The site on this target, a bacterial EndoU family nuclease from Anoxybacillus amylolyticus, mixes hydrophobic side chains with lysines and acidic residues across helix, strand and loop. The chemical problem for a nanobody is to cover the greasy parts without stranding polar groups, its own or the target's, away from water.

Target sequence: MFPKHMGEGEIKNLIMESVEKGKIRTKHPDGTMEYVYNPNKYGISEMITVVSKDGIIRTSYPIKGSSAVTKK

Starting nanobody: QVQLVESGGGLVQAGDSLRLSCAASGRTFKVIATAWFRQAPGKEREFVAAIMWNGGRTYYADSVRGRFTISKDNAKNTVNLRMNSLKSEDTAIYYCAAMLPRFEVDVYDEGQYNYWGQGTQVTVSS

Computed backbone of the complex, before any changes:
Amino acid sequence: MFPKHMGEGEIKNLIMESVEKGKIRTKHPDGTMEYVYNPNKYGISEMITVVSKDGIIRTSYPIKGSSAVTKK
Amino acid sequence: QVQLVESGGGLVQAGDSLRLSCAASGRTFKVIATAWFRQAPGKEREFVAAIMWNGGRTYYADSVRGRFTISKDNAKNTVNLRMNSLKSEDTAIYYCAAMLPRFEVDVYDEGQYNYWGQGTQVTVSS
């Protein structure tokens, strides 16, 4: 879950940032890609964004930091 | 993070063919689609054609369908636009654009493209 104090626009902007500035860590056999990004803000030190083979963001969630409890 | 350079523009006569190339460099593995847009003097920039990097699906503006062909050369990391049966109305600066992953994709929407080239002039004389 992203921090409750983040607005929907802030969350979407951060997820877009994670794709632009992050690294592809995993490419799955079905073409799904996992981006890893370290924003170091909002209580998030590391986050994952999952992108389909067609380029659609499917999900995103923090994995490290005080806010790393659920995905979007 | 992605640089795009167009080439292949020039002065041609109506009925001629021309091939534009868009060379991509940098973190190109993130790109999901490449498109061509064009802008004639005094007009708004308009969509011409797009290609999805995965699967190669293509899209065309009605004004160019059947005359223009967009393709991708994976080995050279280039996207090409072959323009046949050129008309004076095709005179414009042609821009290459690249899209990164998004929540929803509309290849026709220039606002969804993250990186743009400098453009290459195509002039079609009678």

Residues are numbered sequentially along each chain, with no antibody numbering scheme. All structures and binding outcomes described here were computed, and none was measured.

The F103Y variant was built from the starting design and was predicted to be a far weaker binder. The nanobody's F103, in CDR3, had packed against target K12, I15, M16 and I57. With tyrosine there, no reliable pose emerged, so a poorly accommodated hydroxyl could only be suspected.

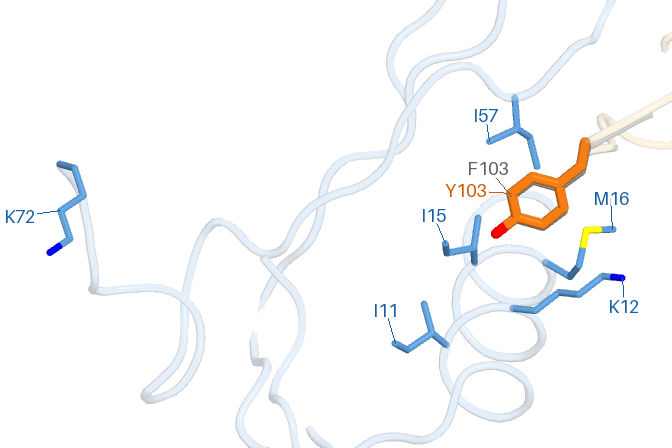
F103Y near target K12, I15, M16 and I57, with the old side chain gray, the new one orange and target residues blue. The close-ups each come from a single predicted structure, whose polar contacts are dashed; the text counts only contacts that most of the models share.

With L100F, also in CDR3, the modelled interaction suffered. Leucine and phenylalanine both lay against target E20, so the ring found no new partner and may simply have fitted less comfortably beside the helix.

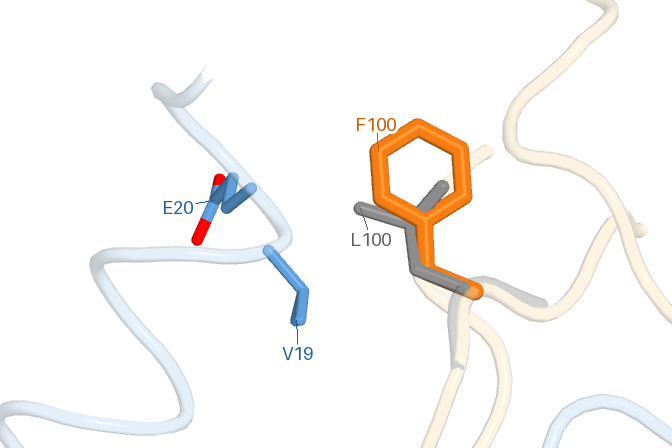
L100F beside target V19 and E20.

Predicted binding by the F29E variant surpassed that of the starting design. This CDR1 position rested on target I24 before and after. Glutamate can pack through its methylenes while leaving its charge in water, but no new salt bridge appeared, and the contacts did not explain the gain. F29E was carried forward.

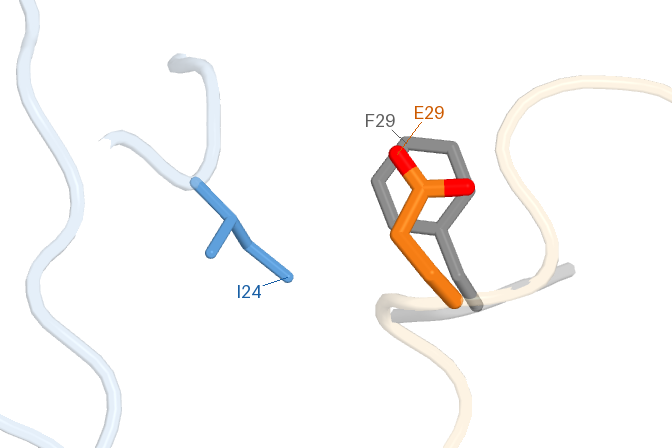
F29E beside target I24.

The D106N variant, built on F29E, was computed to be neither stronger nor weaker. Neither side chain at this CDR3 position held a steady contact with the target, which probably explains why losing the charge mattered little. Aspartate stayed.

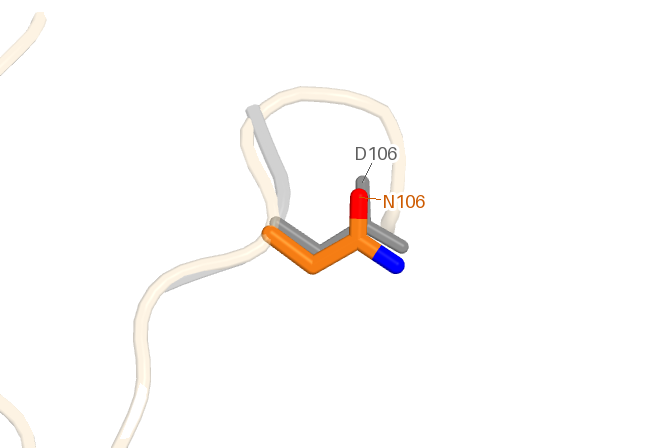
D106N, with no target residue close enough to be drawn.

The predicted interaction suffered badly with F103S. Where phenylalanine had covered target K12, I15, M16 and I57, serine only grazed I56 and I57. The nanobody's E29 also lost its contact with target I24, suggesting that the disturbance reached across to CDR1.

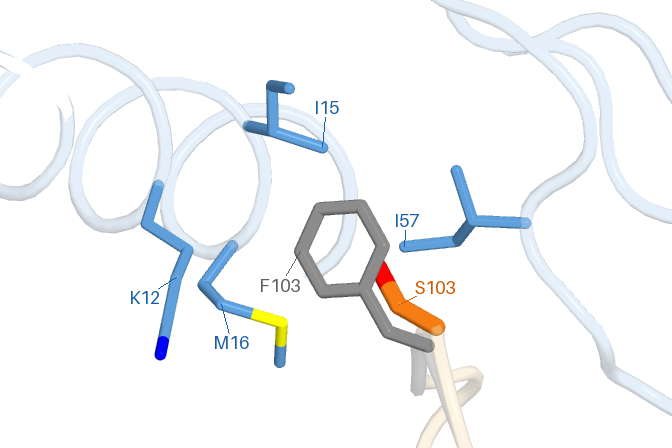
F103S with target K12, I15, M16 and I57.

Modelled binding by the Y115L variant trailed that of the best design so far. The tyrosine, in CDR3, had only brushed target E20, and leucine made no lasting contact. So faint a contact hardly accounted for the loss; the ring may also have supported the nanobody's own loop.

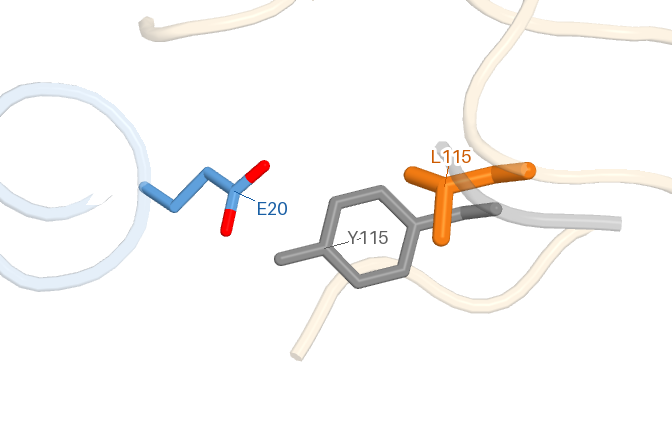
Y115L near target E20.

The F103D variant was predicted to be a much weaker binder. The ring's packing on target K12, I15, M16 and I57 gave way to a complex that could not be placed with confidence. A carboxylate is costly to strip of water, and the nearby lysine apparently offered too little compensation.

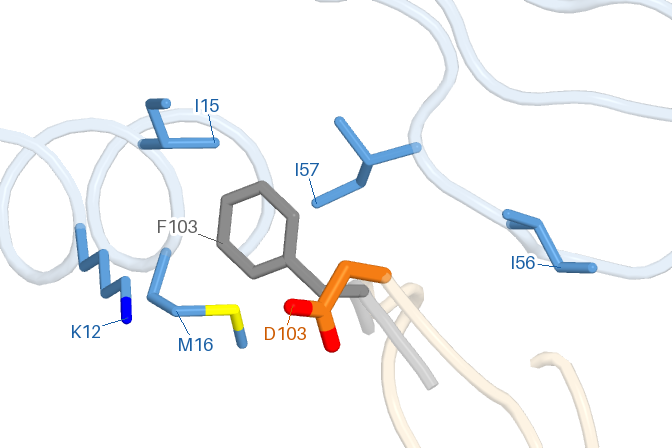
F103D with target K12, I15, M16, I56 and I57.

The computed interaction was essentially unaffected by R27S in CDR1. Arginine had just reached target G22 and K23, whereas serine had no persistent partner. That glancing contact seemed dispensable, but with nothing gained, arginine was retained.

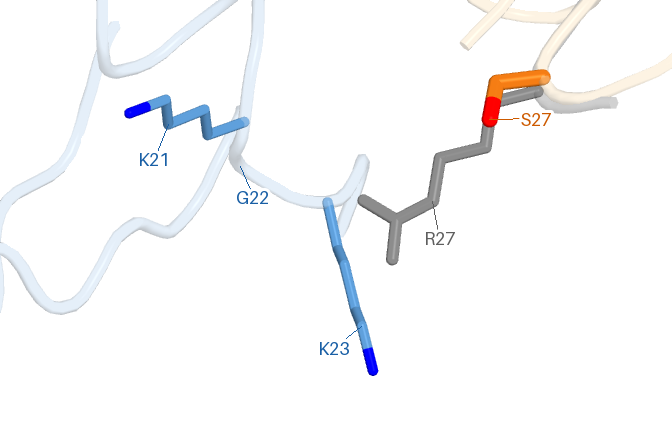
R27S near target K21, G22 and K23.

Predicted binding by the R27F variant fell far behind that of the best design so far. Arginine's light touch on target G22 and K23 was replaced by no dependable pose at all. Since serine had been tolerated, the likelier cause was the bulky hydrophobic ring, either at this polar edge or within CDR1 itself.

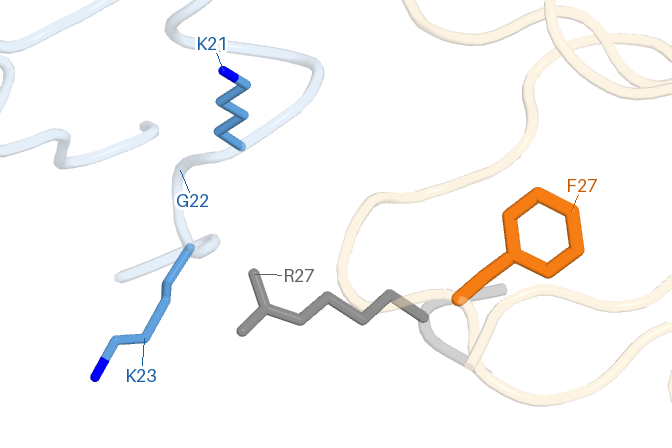
R27F, laid onto the earlier design's pose, near target K21, G22 and K23.

F103Y was made again, now on the F29E background, and was predicted to be a far weaker binder. This time tyrosine packed on the same target residues as phenylalanine: K12, I15, M16 and I57. The contacts therefore did not explain the loss, although a hydroxyl crowded or dehydrated in this patch would fit both tyrosine results.

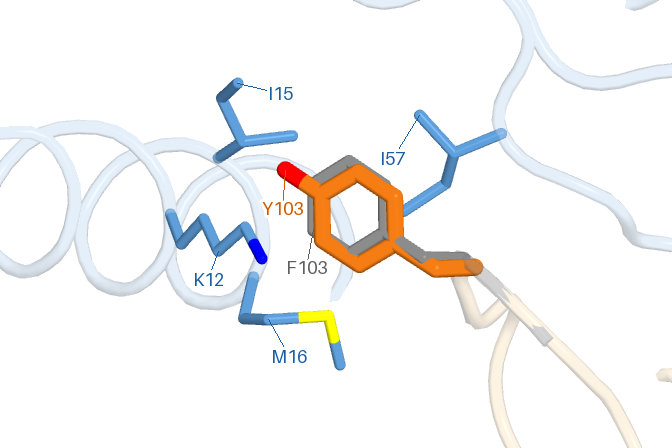
F103Y on the F29E background, with target K12, I15, M16 and I57.

The modelled interaction suffered severely with P101W in CDR3. Proline had nestled against target V19, Y35 and V51, and the tryptophan variant had no trustworthy pose. The indole was probably too large for that space, and removing proline may also have loosened the loop.

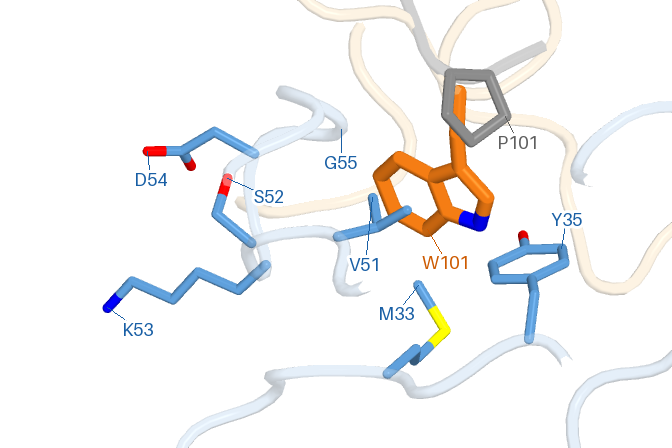
P101W, laid onto the earlier design's pose, near target M33, Y35, V51 and G55.

Computed binding by the F103G variant lagged far behind that of the best design so far. Glycine left no side chain to cover target K12, I15, M16 and I57, and no convincing pose was found. Together with the other replacements, this pointed to a need for both bulk and nonpolar character.

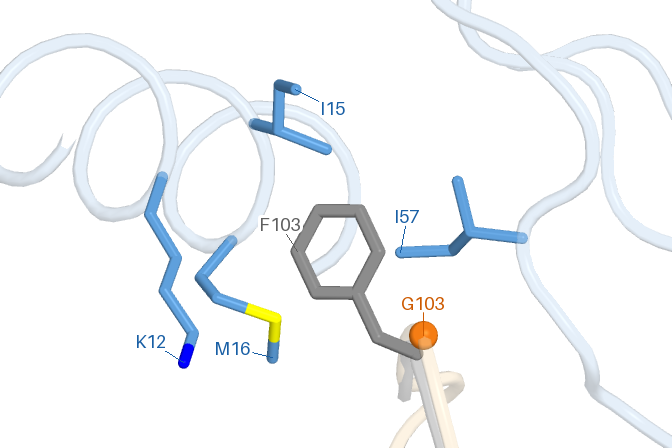
F103G with target K12, I15, M16 and I57.

The I32D variant was expected to be a much weaker binder. In CDR1, isoleucine had lain against target G55, while aspartate gave no well-defined complex. Glycine leaves the backbone open to close packing, and a carboxylate there would plausibly be both dehydrated and repelled by the target's adjacent D54.

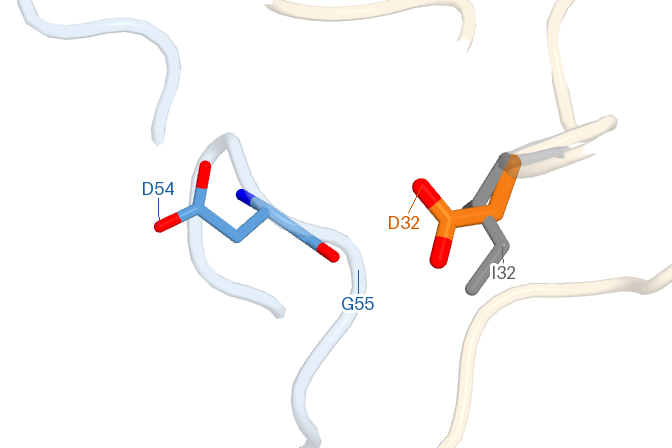
I32D, laid onto the earlier design's pose, near target D54 and G55.

The predicted interaction benefited from V105I in CDR3. Both side chains packed on target I56, so the partner was unchanged. Isoleucine keeps valine's beta branch and adds a carbon, which probably filled out this hydrophobic contact. V105I joined F29E in the best design so far.

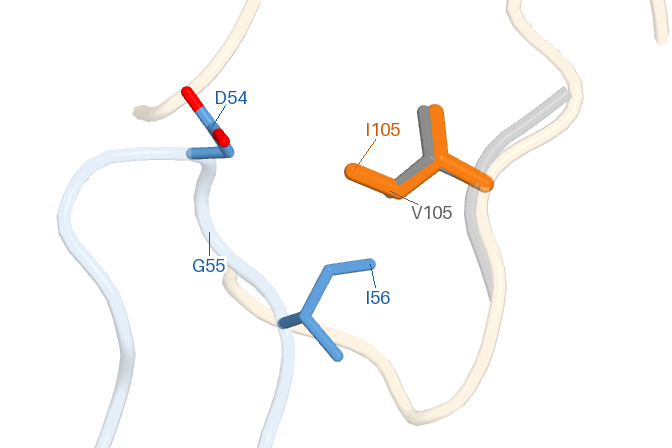
V105I beside target D54, G55 and I56.

Modelled binding by the R102Y variant trailed that of the F29E/V105I design. Like arginine, tyrosine at this CDR3 position packed on target M16 and kept the main-chain hydrogen bonds to G55 and I57. Elsewhere, the nanobody's N54, in CDR2, traded its hydrogen bond with target D54 for one to the backbone of K53, while its P101 and I105 gained contact with target G55. The interface had apparently shifted, and more contacts did not mean a better fit.

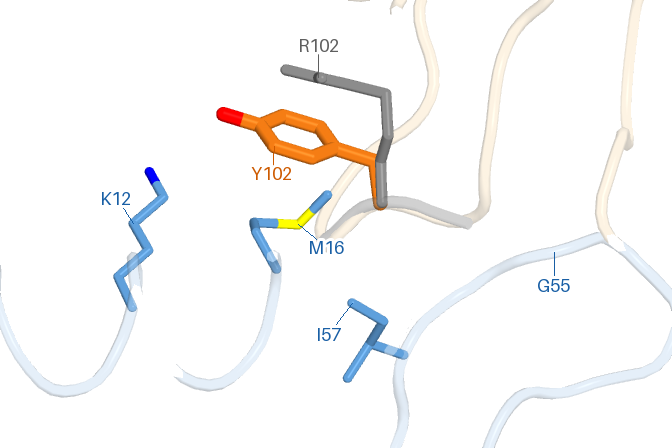
R102Y with target K12, M16, G55 and I57.

The R102G variant, also built from F29E/V105I, was predicted to be a far weaker binder. The main-chain hydrogen bonds to target G55 and I57 survived, but the packing on M16 vanished. The nanobody also lost the hydrogen bond from its N54 to target D54 and the contact of its I105 with target I56. Backbone pairing alone seemed insufficient, and glycine's flexibility may have unsettled the loop.

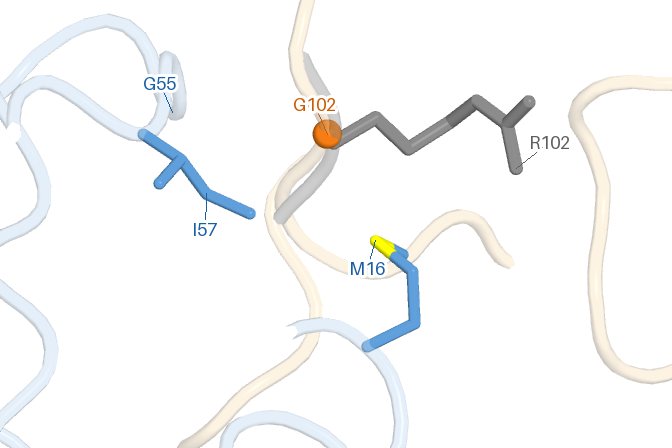
R102G with target M16, G55 and I57.

The best design overall was F29E/V105I, which had a confidently modelled interface and was predicted to bind far better than the starting nanobody.

Final sequence: QVQLVESGGGLVQAGDSLRLSCAASGRTEKVIATAWFRQAPGKEREFVAAIMWNGGRTYYADSVRGRFTISKDNAKNTVNLRMNSLKSEDTAIYYCAAMLPRFEIDVYDEGQYNYWGQGTQVTVSS

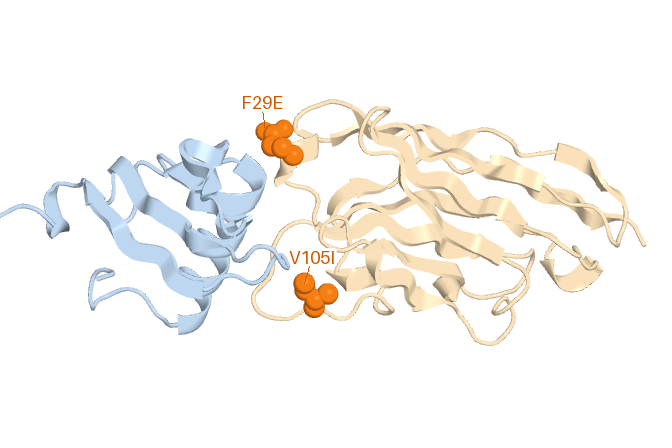
The whole final complex, with the target pale blue, the nanobody pale orange and the substituted side chains E29 and I105 as orange spheres.

For this target, the predictions favored an interface carried by CDR3. They called for phenylalanine at nanobody position 103 against target K12, I15, M16 and I57, a compact proline at 101 against V19 and V51, and leucine over phenylalanine at 100 beside E20. At 102 they preferred arginine, with its side chain on target M16 and its backbone paired to G55 and I57. At 105, isoleucine served better than valine against target I56.

Around that core, the models favored nonpolar isoleucine at nanobody position 32 on target G55, glutamate at 29 beside I24, and tyrosine retained at 115. The nanobody's K30, hydrogen-bonded to the backbone of target V19, E20 and G22, and its N54, at target K53 and D54, also belonged to the interface but were never varied. Positions 27 and 106 tolerated the small polar replacements tried. The predictions argued against added polarity or lost bulk at 103, an acid at 32, glycine at 102, and new aromatic rings at 27, 100, 101 or 102.